# Tuning a nanobody against a Leptospira oxidoreductase

The target is an oxidoreductase, FAD-binding domain protein from Leptospira, and the sequence used may be one domain of it. The site spans strands, neighbouring loops and a short helical stretch, mixing hydrophobic patches with basic side chains.

Target sequence: MTKFSKRAEIKNICKKNGSVIITFVSKNGPLNFLGGQYIILNSGLKTKDGKEIKRAYSIFSSDAQQEEFQICIQPVKGGIISNHIPNLAIGSELEFSGPWGKFFENPNWPKKGKFF

Starting nanobody: EVQLQASGGGLVQAGGSLRLSCAASGRTFSLLDMAWFRQAPGKEREFVTAISSNGGNTSYTDSVKGRFTISRDNAKNTVYLEMNSLKPEDTAVYYCATALDGDLVAVHHPEVYDYWGQGTQVTVSS

This is the structural model for those sequences.
Amino acid sequence: MTKFSKRAEIKNICKKNGSVIITFVSKNGPLNFLGGQYIILNSGLKTKDGKEIKRAYSIFSSDAQQEEFQICIQPVKGGIISNHIPNLAIGSELEFSGPWGKFFENPNWPKKGKFF
Amino acid sequence: EVQLQASGGGLVQAGGSLRLSCAASGRTFSLLDMAWFRQAPGKEREFVTAISSNGGNTSYTDSVKGRFTISRDNAKNTVYLEMNSLKPEDTAVYYCATALDGDLVAVHHPEVYDYWGQGTQVTVSS
Repeated sequence: MTKFSKRAEIKNICKKNGSVIITFVSKNGPLNFLGGQYIILNSGLKTKDGKEIKRAYSIFSSDAQQEEFQICIQPVKGGIISNHIPNLAIGSELEFSGPWGKFFENPNWPKKGKFF
Repeated sequence: EVQLQASGGGLVQAGGSLRLSCAASGRTFSLLDMAWFRQAPGKEREFVTAISSNGGNTSYTDSVKGRFTISRDNAKNTVYLEMNSLKPEDTAVYYCATALDGDLVAVHHPEVYDYWGQGTQVTVSS
């Protein structure tokens, strides 16, 4: 948890065809990610027992841009987190950690944009 | 809120088999990605395996591939871990875990899971 000190500000939210693309500005300078890496976002929500709810998102944008980055959220019917983050206001700040993962993702886990 | 109950642990000789179960309640089971983690004494909790909500995708850590099989029975709201060819290094407390929304990324990372079972002890003797 020591890497949860980074902050990102929502610059834009684009909703298309059931997907939501959120553009963040890194408040801690360039993120310096590589293609295929992900971030872990603090959603701002907690479980009933007070545990912070966190989610990993693959970095959706090109690694040619390092001061901004995008994630793509697929809202899940009946989902809580995937419907919460897209409804935050432009200018909201969220805590995150990253970048995580390797340039060529571990072969035991899904590649960019896929689960499992 | 989701409650998870893991069971099926025990003492087994090396080369033996066990089947763990994790029963879930409190949320529609077909929306839940399910995972097993394990923690040996003095070690960090480590990823073992995960299965997607629809059962179509699975992932395994390298050390258990070919020996462990994860499966789910959505009619019983239960995920299973079939463990074969057990080794002493498989000795650990095994935890099941899940998250509020399905379609998780980085399923090997414990921080993306919101709810955890109490664990069940697996001990493999030589």

Every structure and effect described here is computed, and none rests on a binding measurement. Numbering is sequential along each chain and follows no antibody scheme.

The starting binder engages mainly through CDR3, its third complementarity-determining loop. Its Asp101 hydrogen-bonds to the target backbone from Ile80 to Ser82, and its Glu111 and Asp114 form salt bridges with target Lys54 and Arg55, respectively. Each trial changes binder residues in the baseline, the best design so far, and is compared with it.

## Trial 1: Asp103 to Asn, Leu104 to Asn, Val105 to Tyr

With Asn103, Asn104 and Tyr105 in CDR3, the design is predicted to bind about as well, and the baseline stands. Asn103 gains a hydrogen bond to the backbone of target Gln74, and Tyr105 extends valine's packing on target Ala56 to Tyr38 and Ser58. Losses may offset these gains: Asn104 gives up leucine's packing on target Arg55, and binder Leu100 leaves target Ile80.

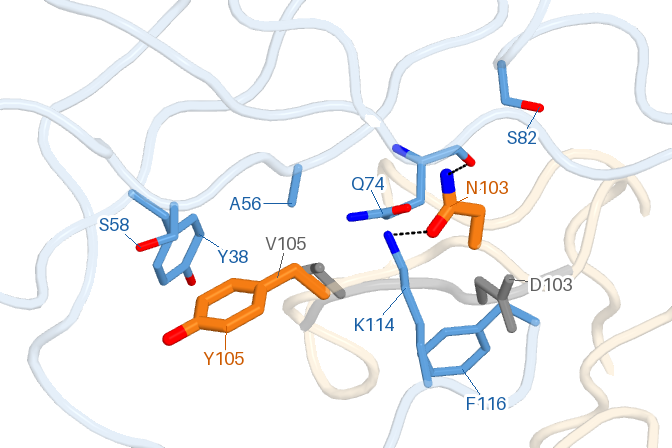
Val105 to Tyr and Asp103 to Asn, with old side chains gray, new ones orange, and target residues including Tyr38, Ala56, Ser58 and Gln74 blue. The close-ups each come from a single predicted structure, whose polar contacts are dashed; only those that persist from model to model count as bonds in the text.

## Trial 2: Ala106 to Gly

Changing Ala106 to Gly gives a design predicted to bind better, which becomes the baseline. Alanine's methyl group rests on target Tyr38. Without it the pose shifts, and that ring instead packs with binder Val105 and hydrogen-bonds to binder His109. Glycine probably gives CDR3 the room or flexibility to settle here, outweighing lost contacts such as the bond from binder Arg27 to target Gly78.

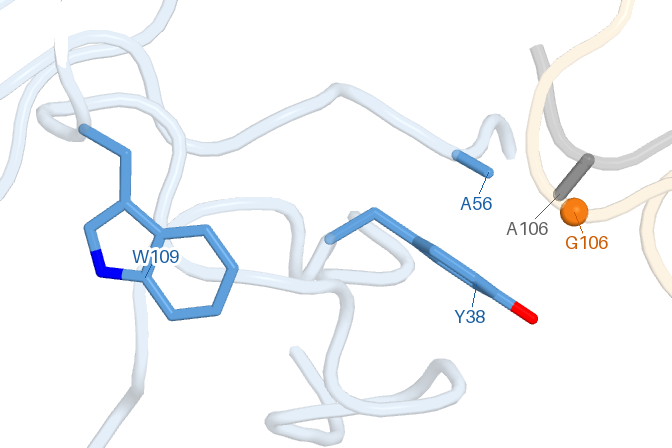
Ala106 to Gly, with target Tyr38, Ala56 and Trp109.

## Trial 3: Leu100 to Tyr

Tyr in place of Leu100 is predicted to bind far worse and is dropped. Leucine hydrogen-bonds through its backbone to target Arg55, whereas the variant has no reliable pose. Tyrosine could make the same bond, so the difficulty may lie in fitting its polar hydroxyl near hydrophobic target Ile80.

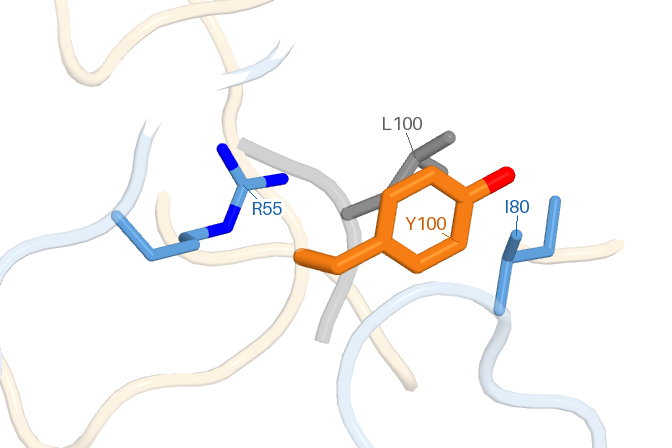
Leu100 to Tyr laid onto the baseline pose, with target Arg55 and Ile80.

## Trial 4: Arg27 to Tyr, Asp101 to Ser, Gly102 to Pro

The variant carrying Tyr27, Ser101 and Pro102 is predicted to bind far worse and is set aside. Asp101 bonds to the backbone of the target's Ile80 to Ser82 helix, an arrangement well suited to a carboxylate. In the shifted pose Ser101 holds no lasting contact, while Pro102 only grazes target Val76. Tyr27, in CDR1, gains a bond to the backbone of target Lys77. Losing the aspartate is a likely cause, though it is not isolated.

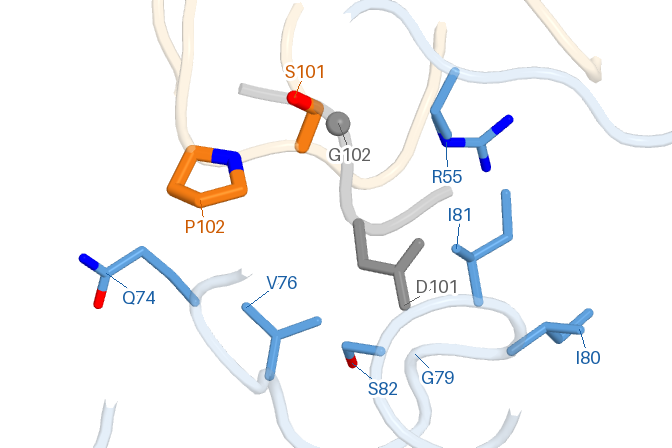
Asp101 to Ser and Gly102 to Pro, with target Val76, Gly79, Ile80, Ile81 and Ser82.

## Trial 5: Gly102 to Tyr, Tyr113 to Gly

Predicted binding is far worse with Tyr102 and Gly113, so neither is kept. In the baseline, Gly102 brushes target Arg55 and the Tyr113 backbone bonds to target Lys51. The variant cannot be placed with confidence. Crowding at 102 or a loosened loop at 113 could be responsible.

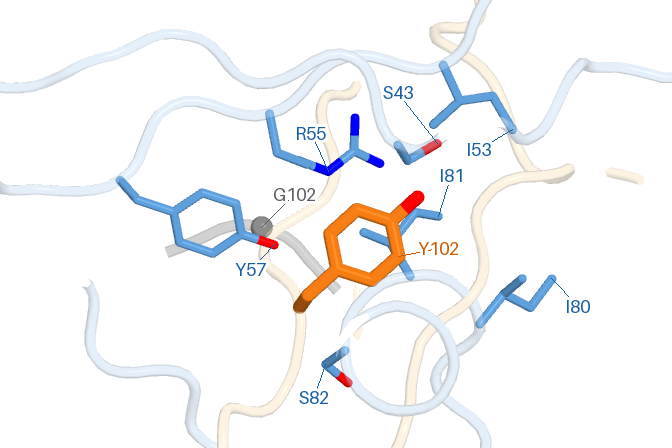
Gly102 to Tyr laid onto the baseline pose, with target Ile53, Arg55, Tyr57 and Ile81.

## Trial 6: Val105 to Phe, Glu111 to Met

Together, Phe105 and Met111 yield a design predicted to bind far worse, leaving the baseline in place. Val105 fits against target Tyr38, Ala56 and Tyr57, and Glu111 lies on target Ile40. No dependable pose emerges, so the effect of a larger side chain cannot be separated from that of a lost charge.

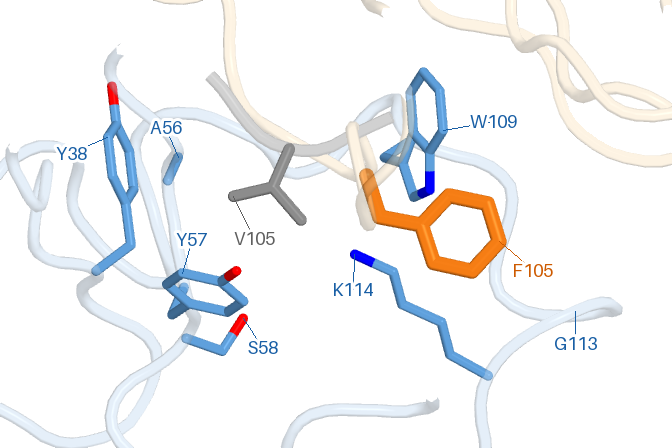
Val105 to Phe, with target Tyr38, Ala56, Tyr57 and Ser58.

## Trial 7: Gly102 to Ser, Val105 to Phe, Tyr113 to Phe

The combination of Ser102, Phe105 and Phe113 is predicted to bind worse and is not carried forward. The pose shifts, and although Phe113 keeps the backbone bond to target Lys51, neither Ser102 nor Phe105 stays in contact. Losing valine's packing on target Tyr38, Ala56 and Tyr57 plausibly contributes.

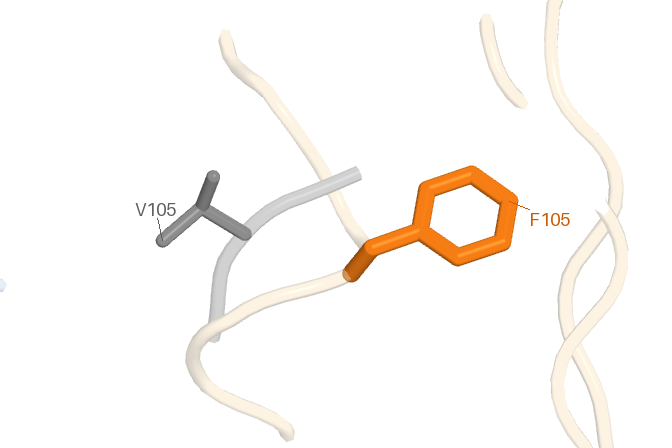
Val105 to Phe with the old binder laid onto the new pose, where no target residue is near enough to draw.

## Trial 8: Asp103 to Val, Gly106 to Ile, His109 to Asp

Introducing Val103, Ile106 and Asp109 makes predicted binding far worse, and the baseline is retained. Asp103 and Gly106 only skim the target, but His109 bonds to target Tyr38 and packs against Tyr38, Ile40 and Trp100 there. The variant's pose is uncertain. Aspartate may suit that hydrophobic patch poorly, and isoleucine may fill space the loop needs.

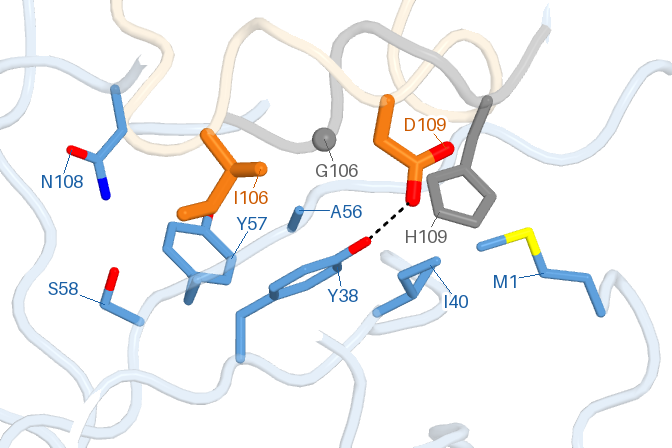
His109 to Asp and Gly106 to Ile, with target Tyr38, Ile40, Ala56 and Tyr57.

## Trial 9: Leu31 to Met, Gly106 to Asn

With Met31 and Asn106, the nanobody is predicted to bind far worse, and both changes are discarded. Met31, in CDR1, loses leucine's contact with target Gly78, while Asn106 lightly touches target Tyr38 and Phe104. The shifted pose gives binder Asp103 new hydrogen bonds, but pulls binder Val105 off target Tyr38 and Ala56 and breaks the bond from binder Leu100 to target Arg55. A side chain at 106 may disturb the loop's seating.

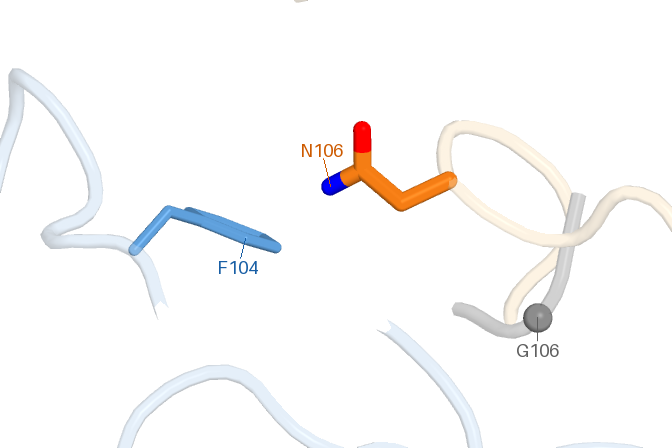
Gly106 to Asn with the old binder laid onto the new pose, beside target Phe104.

## Trial 10: Asp101 to Glu, Asp103 to Tyr, Gly106 to Asp

A CDR3 bearing Glu101, Tyr103 and Asp106 is predicted to bind far worse, so the baseline holds. Without a trustworthy pose, any explanation is tentative. Glutamate may be too long to reproduce aspartate's bonds to the target helix, and the larger residues at 103 and 106 may crowd target Ala56.

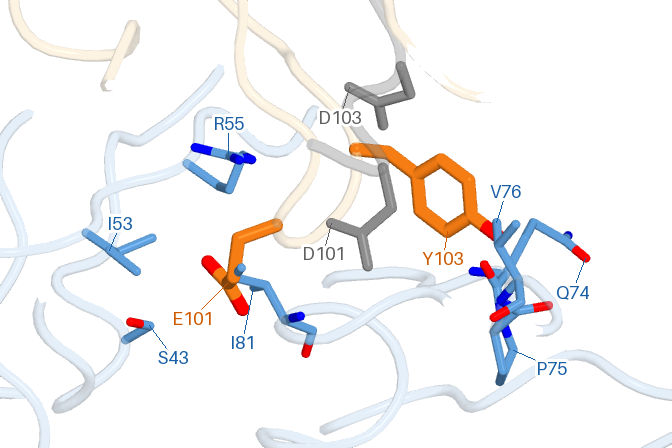
Asp101 to Glu and Asp103 to Tyr laid onto the baseline pose, with target Arg55, Gln74, Val76 and Ile81.

## Trial 11: Tyr113 to Glu

Changing only Tyr113 to Glu leaves the design predicted to bind far worse, and tyrosine stays. Tyrosine's bond to target Lys51 comes from its backbone, so that contact does not explain why the variant lacks a reliable pose. The ring may instead support the shape of CDR3.

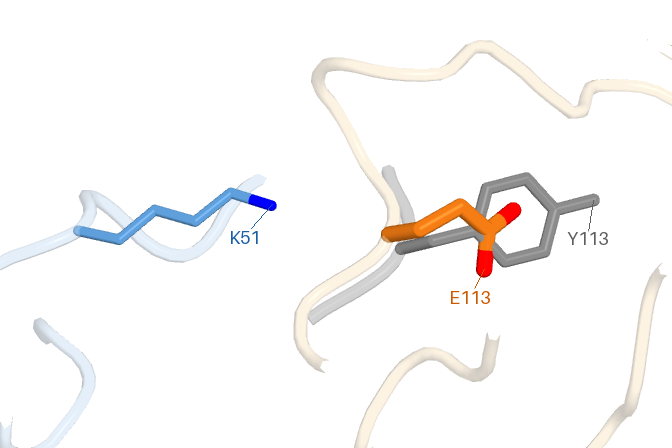
Tyr113 to Glu laid onto the baseline pose, with target Lys51.

## Trial 12: Tyr113 to Asp

Asp in place of Tyr113 is also predicted to bind far worse and is rejected. Again no convincing pose is found. Despite the positive charge of nearby target Lys51, neither acid appears able to replace the aromatic ring.

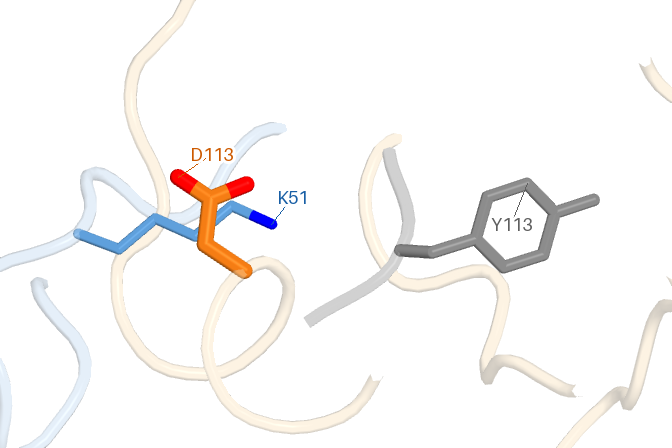
Tyr113 to Asp laid onto the baseline pose, with target Lys51.

## Trial 13: Leu100 to Ile, Asp103 to Asn

The design with Ile100 and Asn103 is predicted to bind better, and both enter the baseline. Ile100 keeps the backbone bond to target Arg55 and adds hydrophobic packing on target Ile80. Asn103 bonds to the backbone of target Ala56, which aspartate only grazes, perhaps because an amide can donate a hydrogen bond. Either change, or both, could account for the gain.

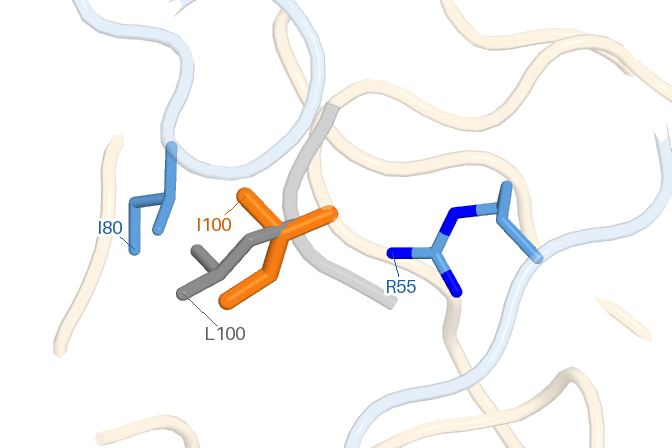
Leu100 to Ile, with target Arg55 and Ile80.

## Trial 14: Arg27 to Val, Gly106 to Arg, Asp114 to Tyr

Val27, Arg106 and Tyr114 together make predicted binding far worse, and none is adopted. The changes remove Arg27, which now lies against target Ile80, and the carboxylate that forms a salt bridge with target Arg55. They also put a long, charged side chain where glycine skirts target Tyr38. With the pose unresolved, any of these could matter.

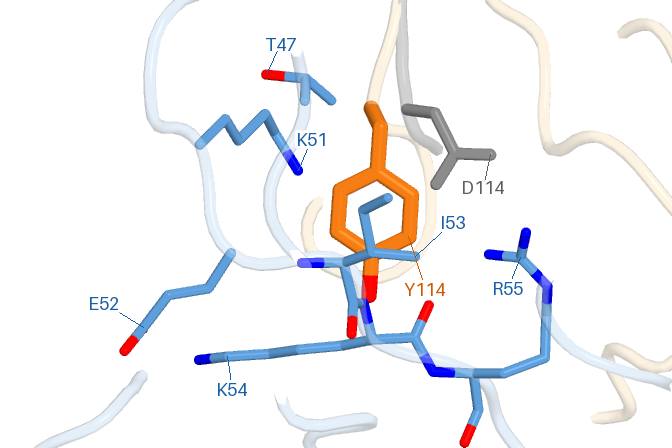
Asp114 to Tyr laid onto the baseline pose, with target Thr47, Lys51, Ile53 and Arg55.

## Trial 15: Ser59 to Arg, Ile100 to Leu, Asn103 to Gln

Predicted binding is essentially unchanged with Arg59, Leu100 and Gln103, so the baseline remains. Position 59, in CDR2, has no stable contact before or after, and Leu100 matches isoleucine's contacts. Gln103 trades the bond to target Ala56 for packing on target Tyr57 and bonds to the target backbone at Cys72 and Gln74. Either amide seems acceptable here.

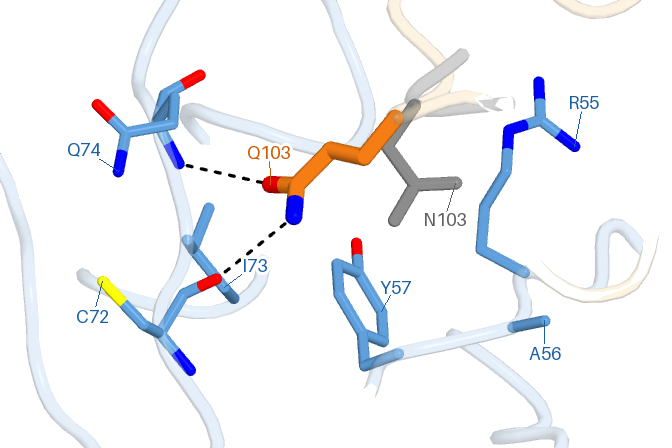
Asn103 to Gln, with target Ala56, Tyr57, Cys72 and Gln74.

## Trial 16: Ser53 to Gly, Ile100 to Phe, Tyr113 to Trp

With Gly53, Phe100 and Trp113, the nanobody is predicted to bind better and becomes the baseline. Position 53, in CDR2, still makes no lasting contact. Phe100 retains the contacts with target Arg55 and Ile80, and Trp113 retains the bond to target Lys51. Binder Asp101 gains packing on target Ser82, while binder Arg27 leaves target Ile80. These small differences do not clearly explain the gain, but the tolerance of Phe100 suggests that tyrosine's difficulty there is its hydroxyl.

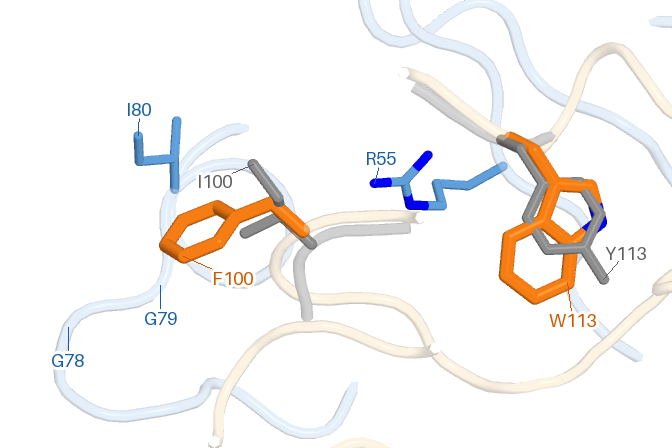
Ile100 to Phe and Tyr113 to Trp, with target Arg55, Gly78, Gly79 and Ile80.

## The resulting design

The best design is that of trial 16, which has a confidently modelled interface and is predicted to bind far better than the start. Its net changes are Ser53 to Gly, Leu100 to Phe, Asp103 to Asn, Ala106 to Gly and Tyr113 to Trp.

Final nanobody: EVQLQASGGGLVQAGGSLRLSCAASGRTFSLLDMAWFRQAPGKEREFVTAISGNGGNTSYTDSVKGRFTISRDNAKNTVYLEMNSLKPEDTAVYYCATAFDGNLVGVHHPEVWDYWGQGTQVTVSS

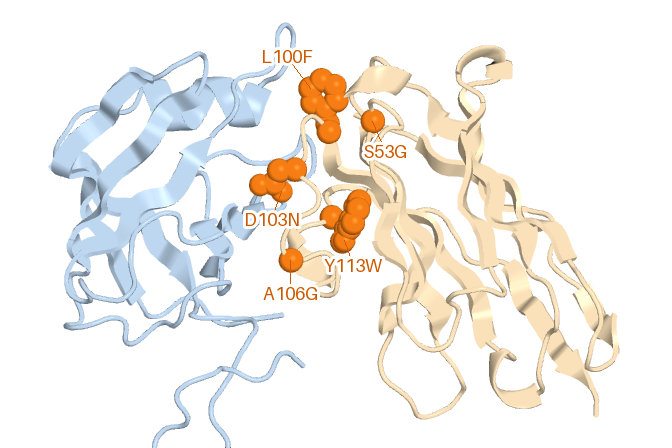
The whole final complex, with the target pale blue, the binder pale orange and side chains that differ from the start as orange spheres.

## What the target wants from a binder

The predictions favor an interface carried by CDR3. Its polar anchors are Asp101 at the target's Ile80 to Ser82 helix, Asp114 at target Arg55, and an amide at 103 that reaches the target backbone. Compact Val105 and the ring of His109 cover the patch around target Tyr38, while binder Glu111 and Val112 pack on target Ile40. Position 100 suits a nonpolar side chain (Leu, Ile or Phe), and 113 an aromatic one (Tyr or Trp). Glycine at 106 is the only gain traced to a single change.

The predictions argue most directly against tyrosine at binder position 100 and acids at 113. With less certainty, because the changes come in groups, they also disfavor larger residues at 102 and 106, phenylalanine at 105, and replacing Asp101, His109 or Asp114.